# Designing a minibinder against SoxR

A phenylalanine projects from a helix of the target, the redox-sensitive transcriptional activator SoxR from Streptosporangiales, and all three helices of a 70-residue minibinder gather around it. Every structure and binding effect described here is predicted, not measured.

Target sequence: MTPDITIGELADRSGVPHSALRFYESQGLIHSRRTAGNQRRYVRATLRRVAFIRAAHHLGIPLSRVGEVLALLPSDGAPTREFWERASQCWSADIDSRIDRLERMRDRFTRCAGCGCLSFDGCALLD

Starting binder: RVPAKVFIRVGTRLLYGAYNGDPGDDDELYEKIRRFIKSLARELDEDDNGYVSREDFEEFVEFWERELYQ

Predicted structure:
């Protein structure tokens, strides 16, 4: 049986502070059990769950959407590479929407600066 | 040191943004997160004087700002 780890060990190894880990737990993204002394313990698979959460969030996926996908795993389950690949497919619309917003922002600057147009029709700076 | 009220206000906004992504108005979610932040502030206010340490405040803000913008 793989030994459970403390919140301190989880924080140290994941690079996520105690407060953020407690937030993840409060939102159901990770799970703990309590010892007789009321201390939090996490299965070691939680390291992979935290890594998954951070990777998805850094790609622009909101934590709520990450949580929806993680709910498909057992509470003590670690995401695999195959799971990540399927999750990426589920988030495709979120990723595409973020790309579209950035492209629209860039295009507004290009229209204002690159075309030399003085009319400013469609220029976001005049909104 | 930082007043707990300031910690709660800043912390709730940061976590709401991280959790919800594009902000819509979800007052129920906002209040749920606010209750979490109030509980955290109470734990960090070890002297029960209405303040959290500057170090705890800065650690919290630096992490969530990095997560939101990096």
């Amino acid at each position: 049986m793989t030994p459970d780890i403390t919140i301190g060990e989880l924080a140290d190894r994941s690079g996520v502070p105690h407060s953020a880990l407690r937030f993840y737990e409060s939102q159901g993204l990770i799970h703990s059990r309590r010892t007789a002394g009321n201390q939090r313990r996490y299965v070691r698979a939680t390291l992979r769950r935290v890594a998954f959460i951070r990777a998805a969030h850094h790609l622009g996926i909101p934590l709520s959407r990450v949580g929806e996908v993680l709910a498909l795993l057992p509470s003590d389950g670690a995401p695999t590479r195959e799971f990540w690949e399927r999750a990426s497919q589920c988030w495709s619309a979120d990723i595409d929407s973020r790309i579209d917003r950035l492209e629209r922002m860039r295009d507004r600057f290009t229209r204002c600066a690159g075309c030399g147009c003085l009319s400013f029709d469609g220029c976001a700076l005049l909104d | 040191r930082v007043p707990a009220k300031v910690f709660i206000r800043v912390g709730t906004r940061l976590l709401y943004g991280a959790y919800n992504g594009d902000p819509g108005d979800d007052d129920e979610l906002y209040e749920k997160i606010r209750r979490f932040i109030k509980s955290l502030a109470r734990e960090l206010d070890e002297d029960d004087n209405g303040y959290v340490s500057r170090e705890d405040f800065e650690e919290f803000v630096e992490f969530w700002e990095r997560e939101l913008y990096q």

That phenylalanine is target F23, met by binder L15, Y19, I33, F36 and W64. Nearby, acidic binder residues pair with target arginines. Below, residues belong to the binder unless labelled as the target's.

Trial 1. L15Y+I33K+L40E replaces L15 and I33, which lie against target F23, and L40, which rests on target S19. Predicted binding is greatly reduced from the start. No reliable pose emerges, but placing charges in a hydrophobic face is a plausible cause.

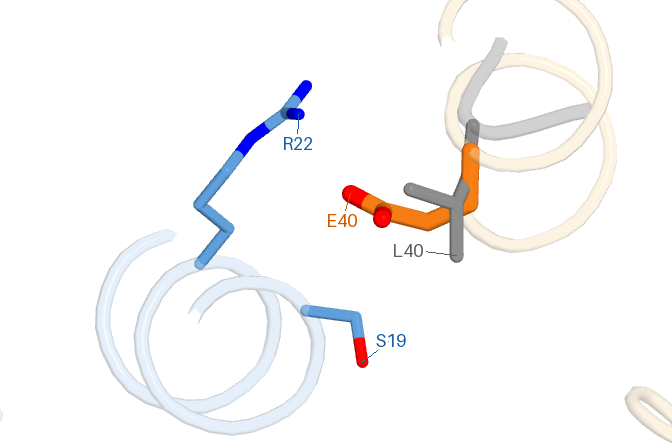
L40E near target S19 and R22, overlaid on the earlier pose, with the old side chain gray, the new one orange and target residues blue. Throughout, dashed lines are the polar contacts of just the one model drawn; the text counts only contacts that most of the models share.

Trial 2. E43D+Q70T shortens the acid paired with target R22 and replaces a terminal residue grazing target H58. Predicted affinity is lower. Both contacts persist, leaving the loss unexplained.

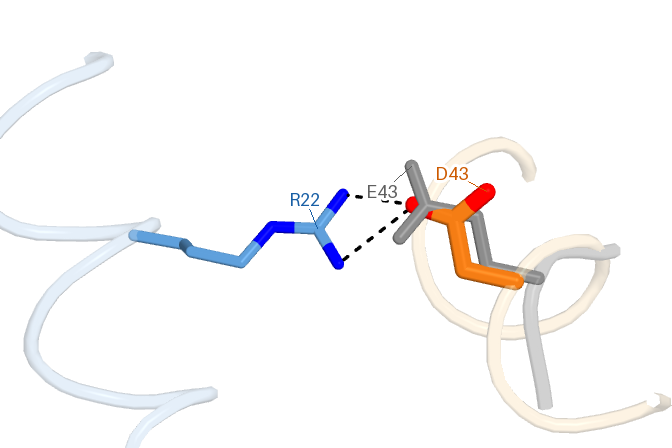
E43D beside target R22.

Trial 3. A18D+L68Y alters A18, whose backbone hydrogen-bonds to target H57 and L63, and L68, which brushes that histidine. The pair is computed to be strongly unfavorable. The binder cannot be placed with confidence; perhaps a charge or a bulky ring disrupts this close approach.

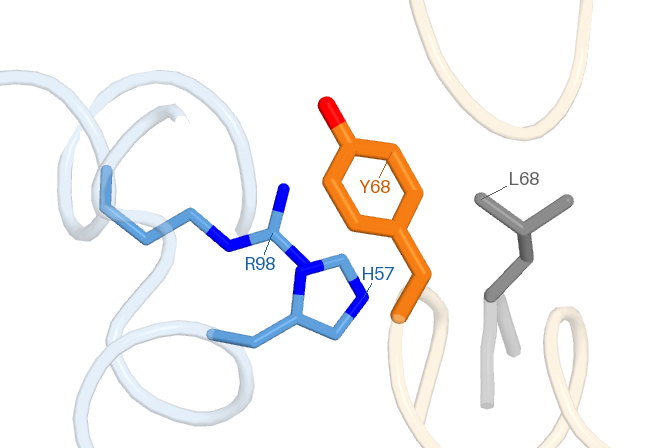
L68Y with target H57 and R98.

Trial 4. D22E+K32N changes a loop acid paired with target R101 and a helix 2 lysine skimming target Q27. Predicted binding is improved, making this the running best. E22 has no stable partner here, while N32 hydrogen-bonds to target Q27, an amide pairing that may explain the gain.

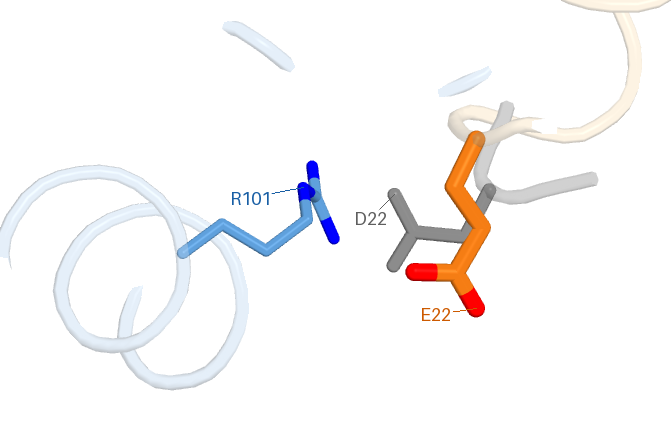
D22E near target R101.

Trial 5. L29A+E58D trims L29, in marginal contact with target Q27, and E58, which has no lasting contact. Predicted affinity is higher, and both mutations are kept. Neither new residue engages the target, but A18 now nestles against target L63 and N32 loses its hydrogen bond, suggesting a subtle reseating.

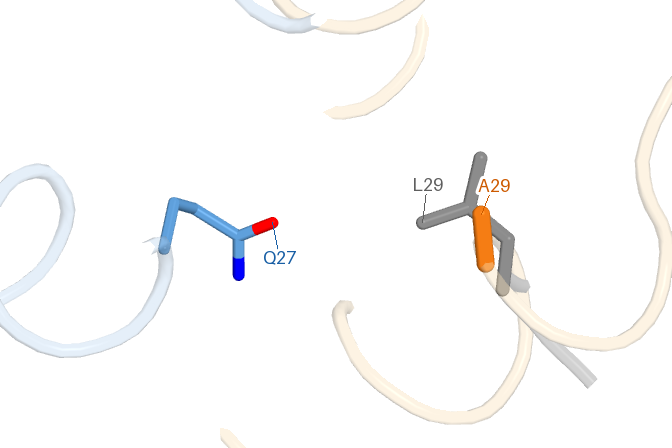
L29A near target Q27.

Trial 6. A18V+E22R+E43D alters A18 beside target L63, E22, now paired with target R98, and E43, paired with target R22. The combination is expected to reduce affinity. V18 presses on target H57 and L63, and W64 loses that leucine. D43 keeps its salt bridge, but position 22 does not. Crowding or charge reversal could be responsible.

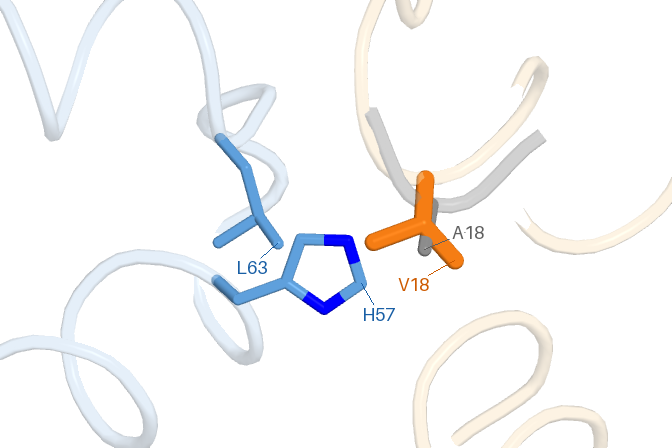
A18V with target H57 and L63.

Trial 7. E22A+F36Y+E67P changes the partner of target R98, the ring covering target R22, F23 and S26, and the acid bonded to target R54 and H58. Predicted affinity is much lower. Y36 hydrogen-bonds to the backbone of target S19 but packs only against target F23. Both acids' salt bridges vanish, and proline may also distort helix 3.

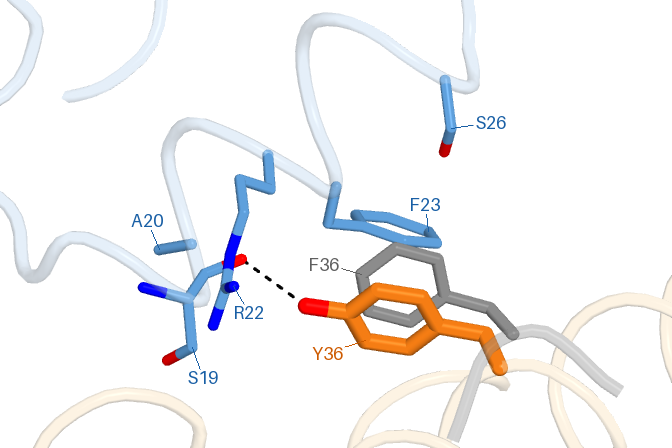
F36Y with target S19, A20, R22, F23 and S26.

Trial 8. P23E+N32Q+E43D changes two residues currently without stable contacts, plus the acid paired with target R22. The set is computed to be favorable and becomes the running best. E23 forms a salt bridge with target R98, Q32 hydrogen-bonds to target Q27, and D43 retains its pairing. The added polar contacts probably supply the gain.

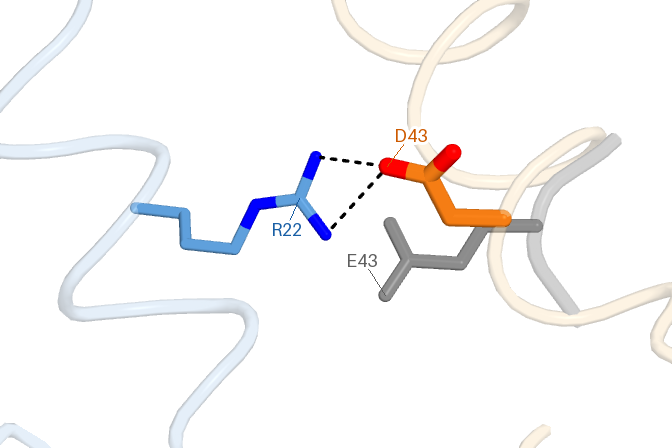
E43D beside target R22.

Trial 9. Q32S+W64F shrinks the partner of target Q27 and the tryptophan spanning target A20, F23 and L63. Predicted binding is sharply reduced. S32 scarcely reaches its partner, F64 misses target L63, and hydrogen bonds to target H57 and H58 disappear. The larger side chains may help seat the whole interface.

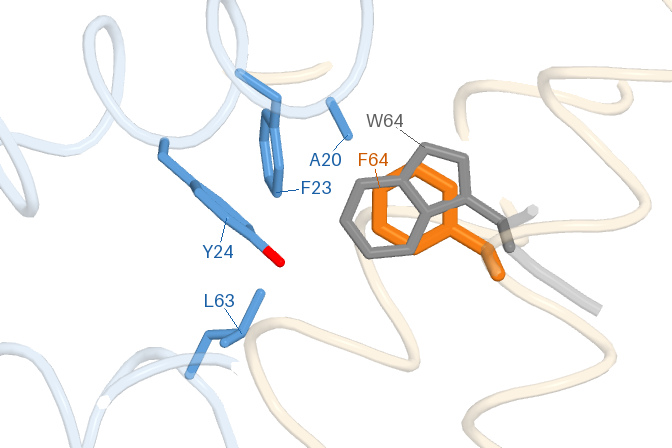
W64F with target A20, F23, Y24 and L63.

Trial 10. E65K+Q70N reverses a charge with no steady target partner and shortens the residue grazing target H58. Predicted binding is essentially unchanged, so the running best stands. Neither new residue holds a contact, which may explain the tolerance, although A18 eases off target L63.

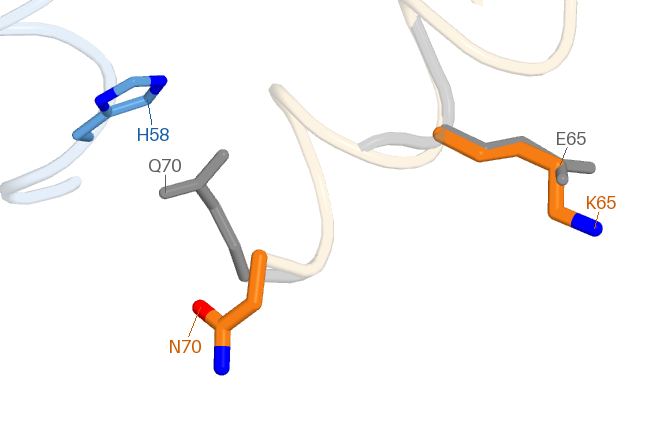
E65K+Q70N with target H58.

Trial 11. Q32N+W64F shortens the amide bonded to target Q27 and again replaces the ring lying across target A20, F23 and L63. Predicted affinity is far lower. N32 only brushes its partner, positions 18 and 64 lose their packing against target L63, and bonds to target H57 and R98 go. The shared W64F is the likely culprit, though it is never tried alone.

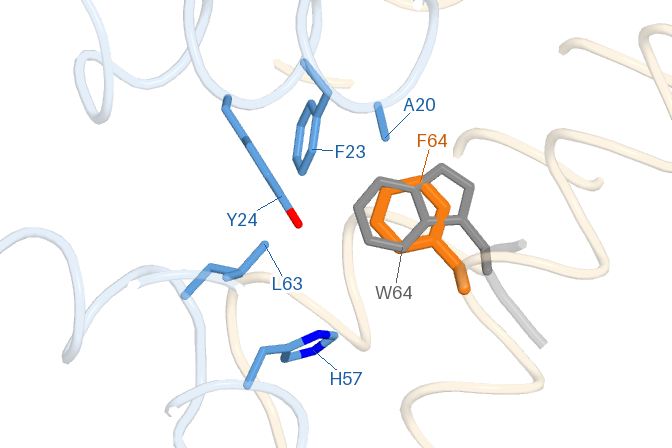
W64F with target A20, F23, Y24, H57 and L63.

Trial 12. N20Q+D43E lengthens a residue skimming target P62 and S64 and the acid paired with target R22. Computed affinity is about the same, and neither mutation is kept. Those contacts persist, while E23 loses target R98. Either acid seems to serve at position 43.

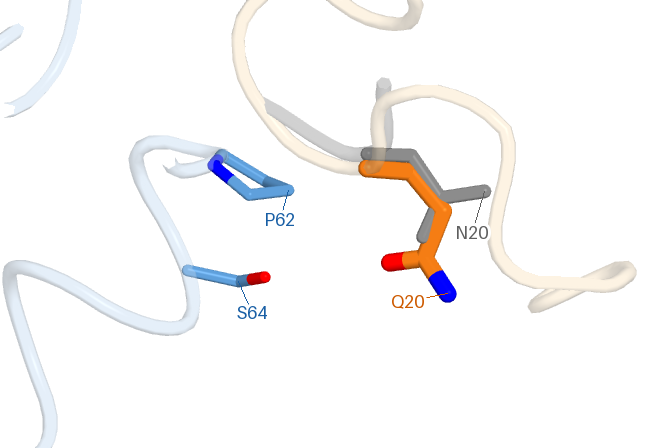
N20Q near target P62 and S64.

Trial 13. Q32N+Q70N shortens the glutamines that bond to target Q27 and graze target H58. The pair is computed to be roughly neutral, leaving the running best in place. N32 keeps the hydrogen bond, while position 70's contact and A18's packing lapse. Asparagine's apparent adequacy strengthens the case against W64F.

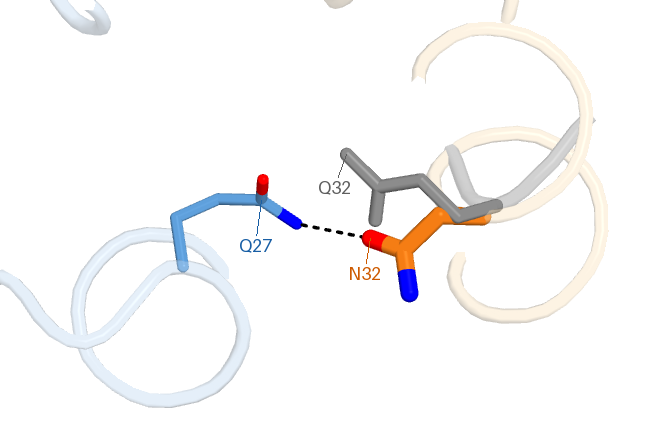
Q32N beside target Q27.

Trial 14. A18H+N20D enlarges the alanine tucked against target H57 and L63 and charges a residue brushing target P62 and S64. This is expected to reduce affinity greatly. H18 packs against and hydrogen-bonds to target H57, E22 gains target R101, and E23 loses target R98. The contacts offer no clear explanation, but every variant replacing A18 fares worse, suggesting limited room.

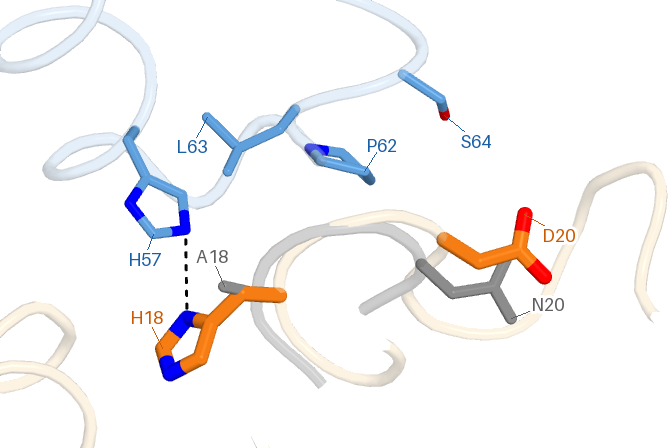
A18H+N20D with target H57, P62, L63 and S64.

Trial 15. N20M+E31Q+D47A changes N20, at the fringe of target P62 and S64, and two acids without steady contacts. Predicted binding is effectively unchanged, and the set is not retained. Y19 gains target L63 and E23 loses target R98. The mutated residues stay peripheral, probably explaining the tolerance.

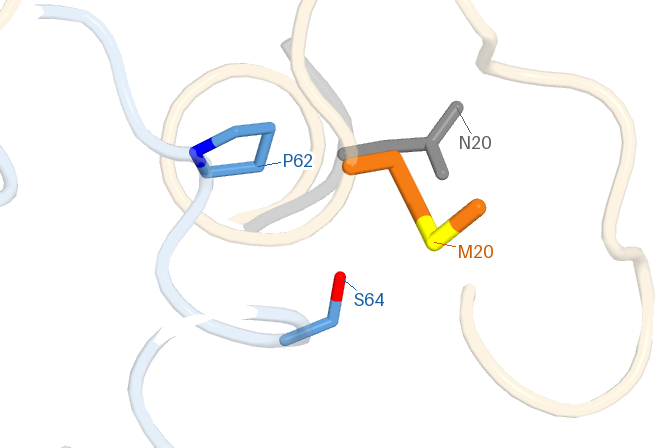
N20M near target P62 and S64.

Trial 16. L15A+F36Y+F63Y changes two residues flanking target F23 and the ring resting on target V16, P17 and A20. The result is computed to be highly unfavorable. Packing partners remain, and Y36 and Y63 hydrogen-bond to the target's R22 backbone and Y24, respectively. Those bonds may not repay the cost of burying hydroxyls and losing leucine's bulk.

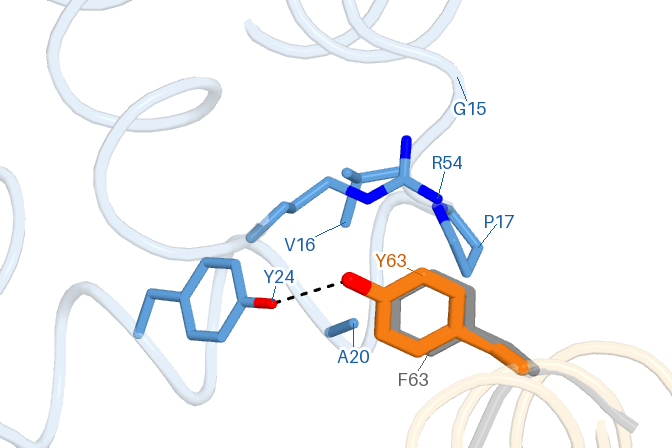
F63Y with target G15, V16, P17, A20, Y24 and R54.

Trial 17. E67V+Q70L puts hydrophobic residues in place of the acid bonded to target R54 and H58 and the glutamine grazing that histidine. Predicted binding is reduced. V67 rests on target H57, L70 makes only glancing contacts, and A18 and Y19 lose interactions. Removing the glutamate's polar bonds is a likely cause.

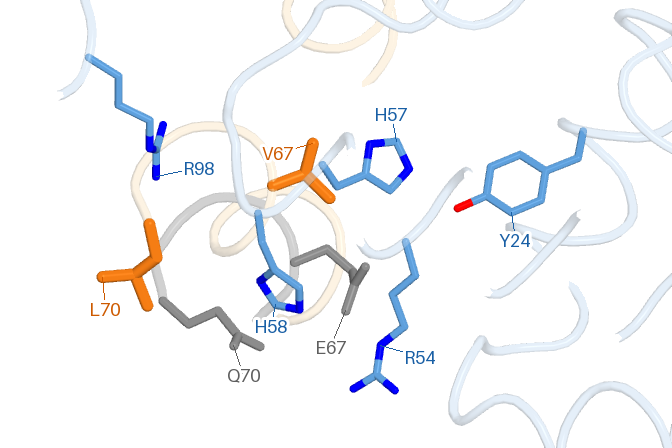
E67V+Q70L with target Y24, R54, H57, H58 and R98.

The overall best comes from trial 8 and carries D22E+P23E+L29A+K32Q+E43D+E58D. Its predicted affinity is much higher than the starting binder's.

Final binder: RVPAKVFIRVGTRLLYGAYNGEEGDDDEAYEQIRRFIKSLARDLDEDDNGYVSREDFDEFVEFWERELYQ

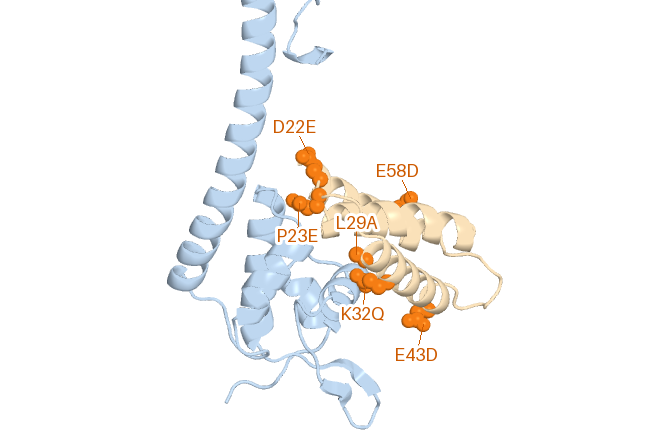
The final complex, with the target pale blue, the binder pale orange and side chains that differ from the start as orange spheres.

Against this target, the predictions favor a hydrophobic center: L15, I33, F36 and W64 around target F23, with L40 on target S19 and F63 over target V16, P17 and A20. They favor tryptophan at 64, which reaches target L63, and a small alanine at 18, where the backbones of A18 and Y19 bond to the target's. Around this center, they favor acids at 23, 43 and 67 facing target R98, R22 and R54, respectively, though the first pairing appears dispensable, and an amide at 32 for target Q27. Positions 20, 65 and 70 look tolerant. Because mutations come in groups, the cautions are inferences: avoid charges or added hydroxyls in the hydrophobic center, bulk at 18, a smaller ring at 64 and loss of the acid at 67.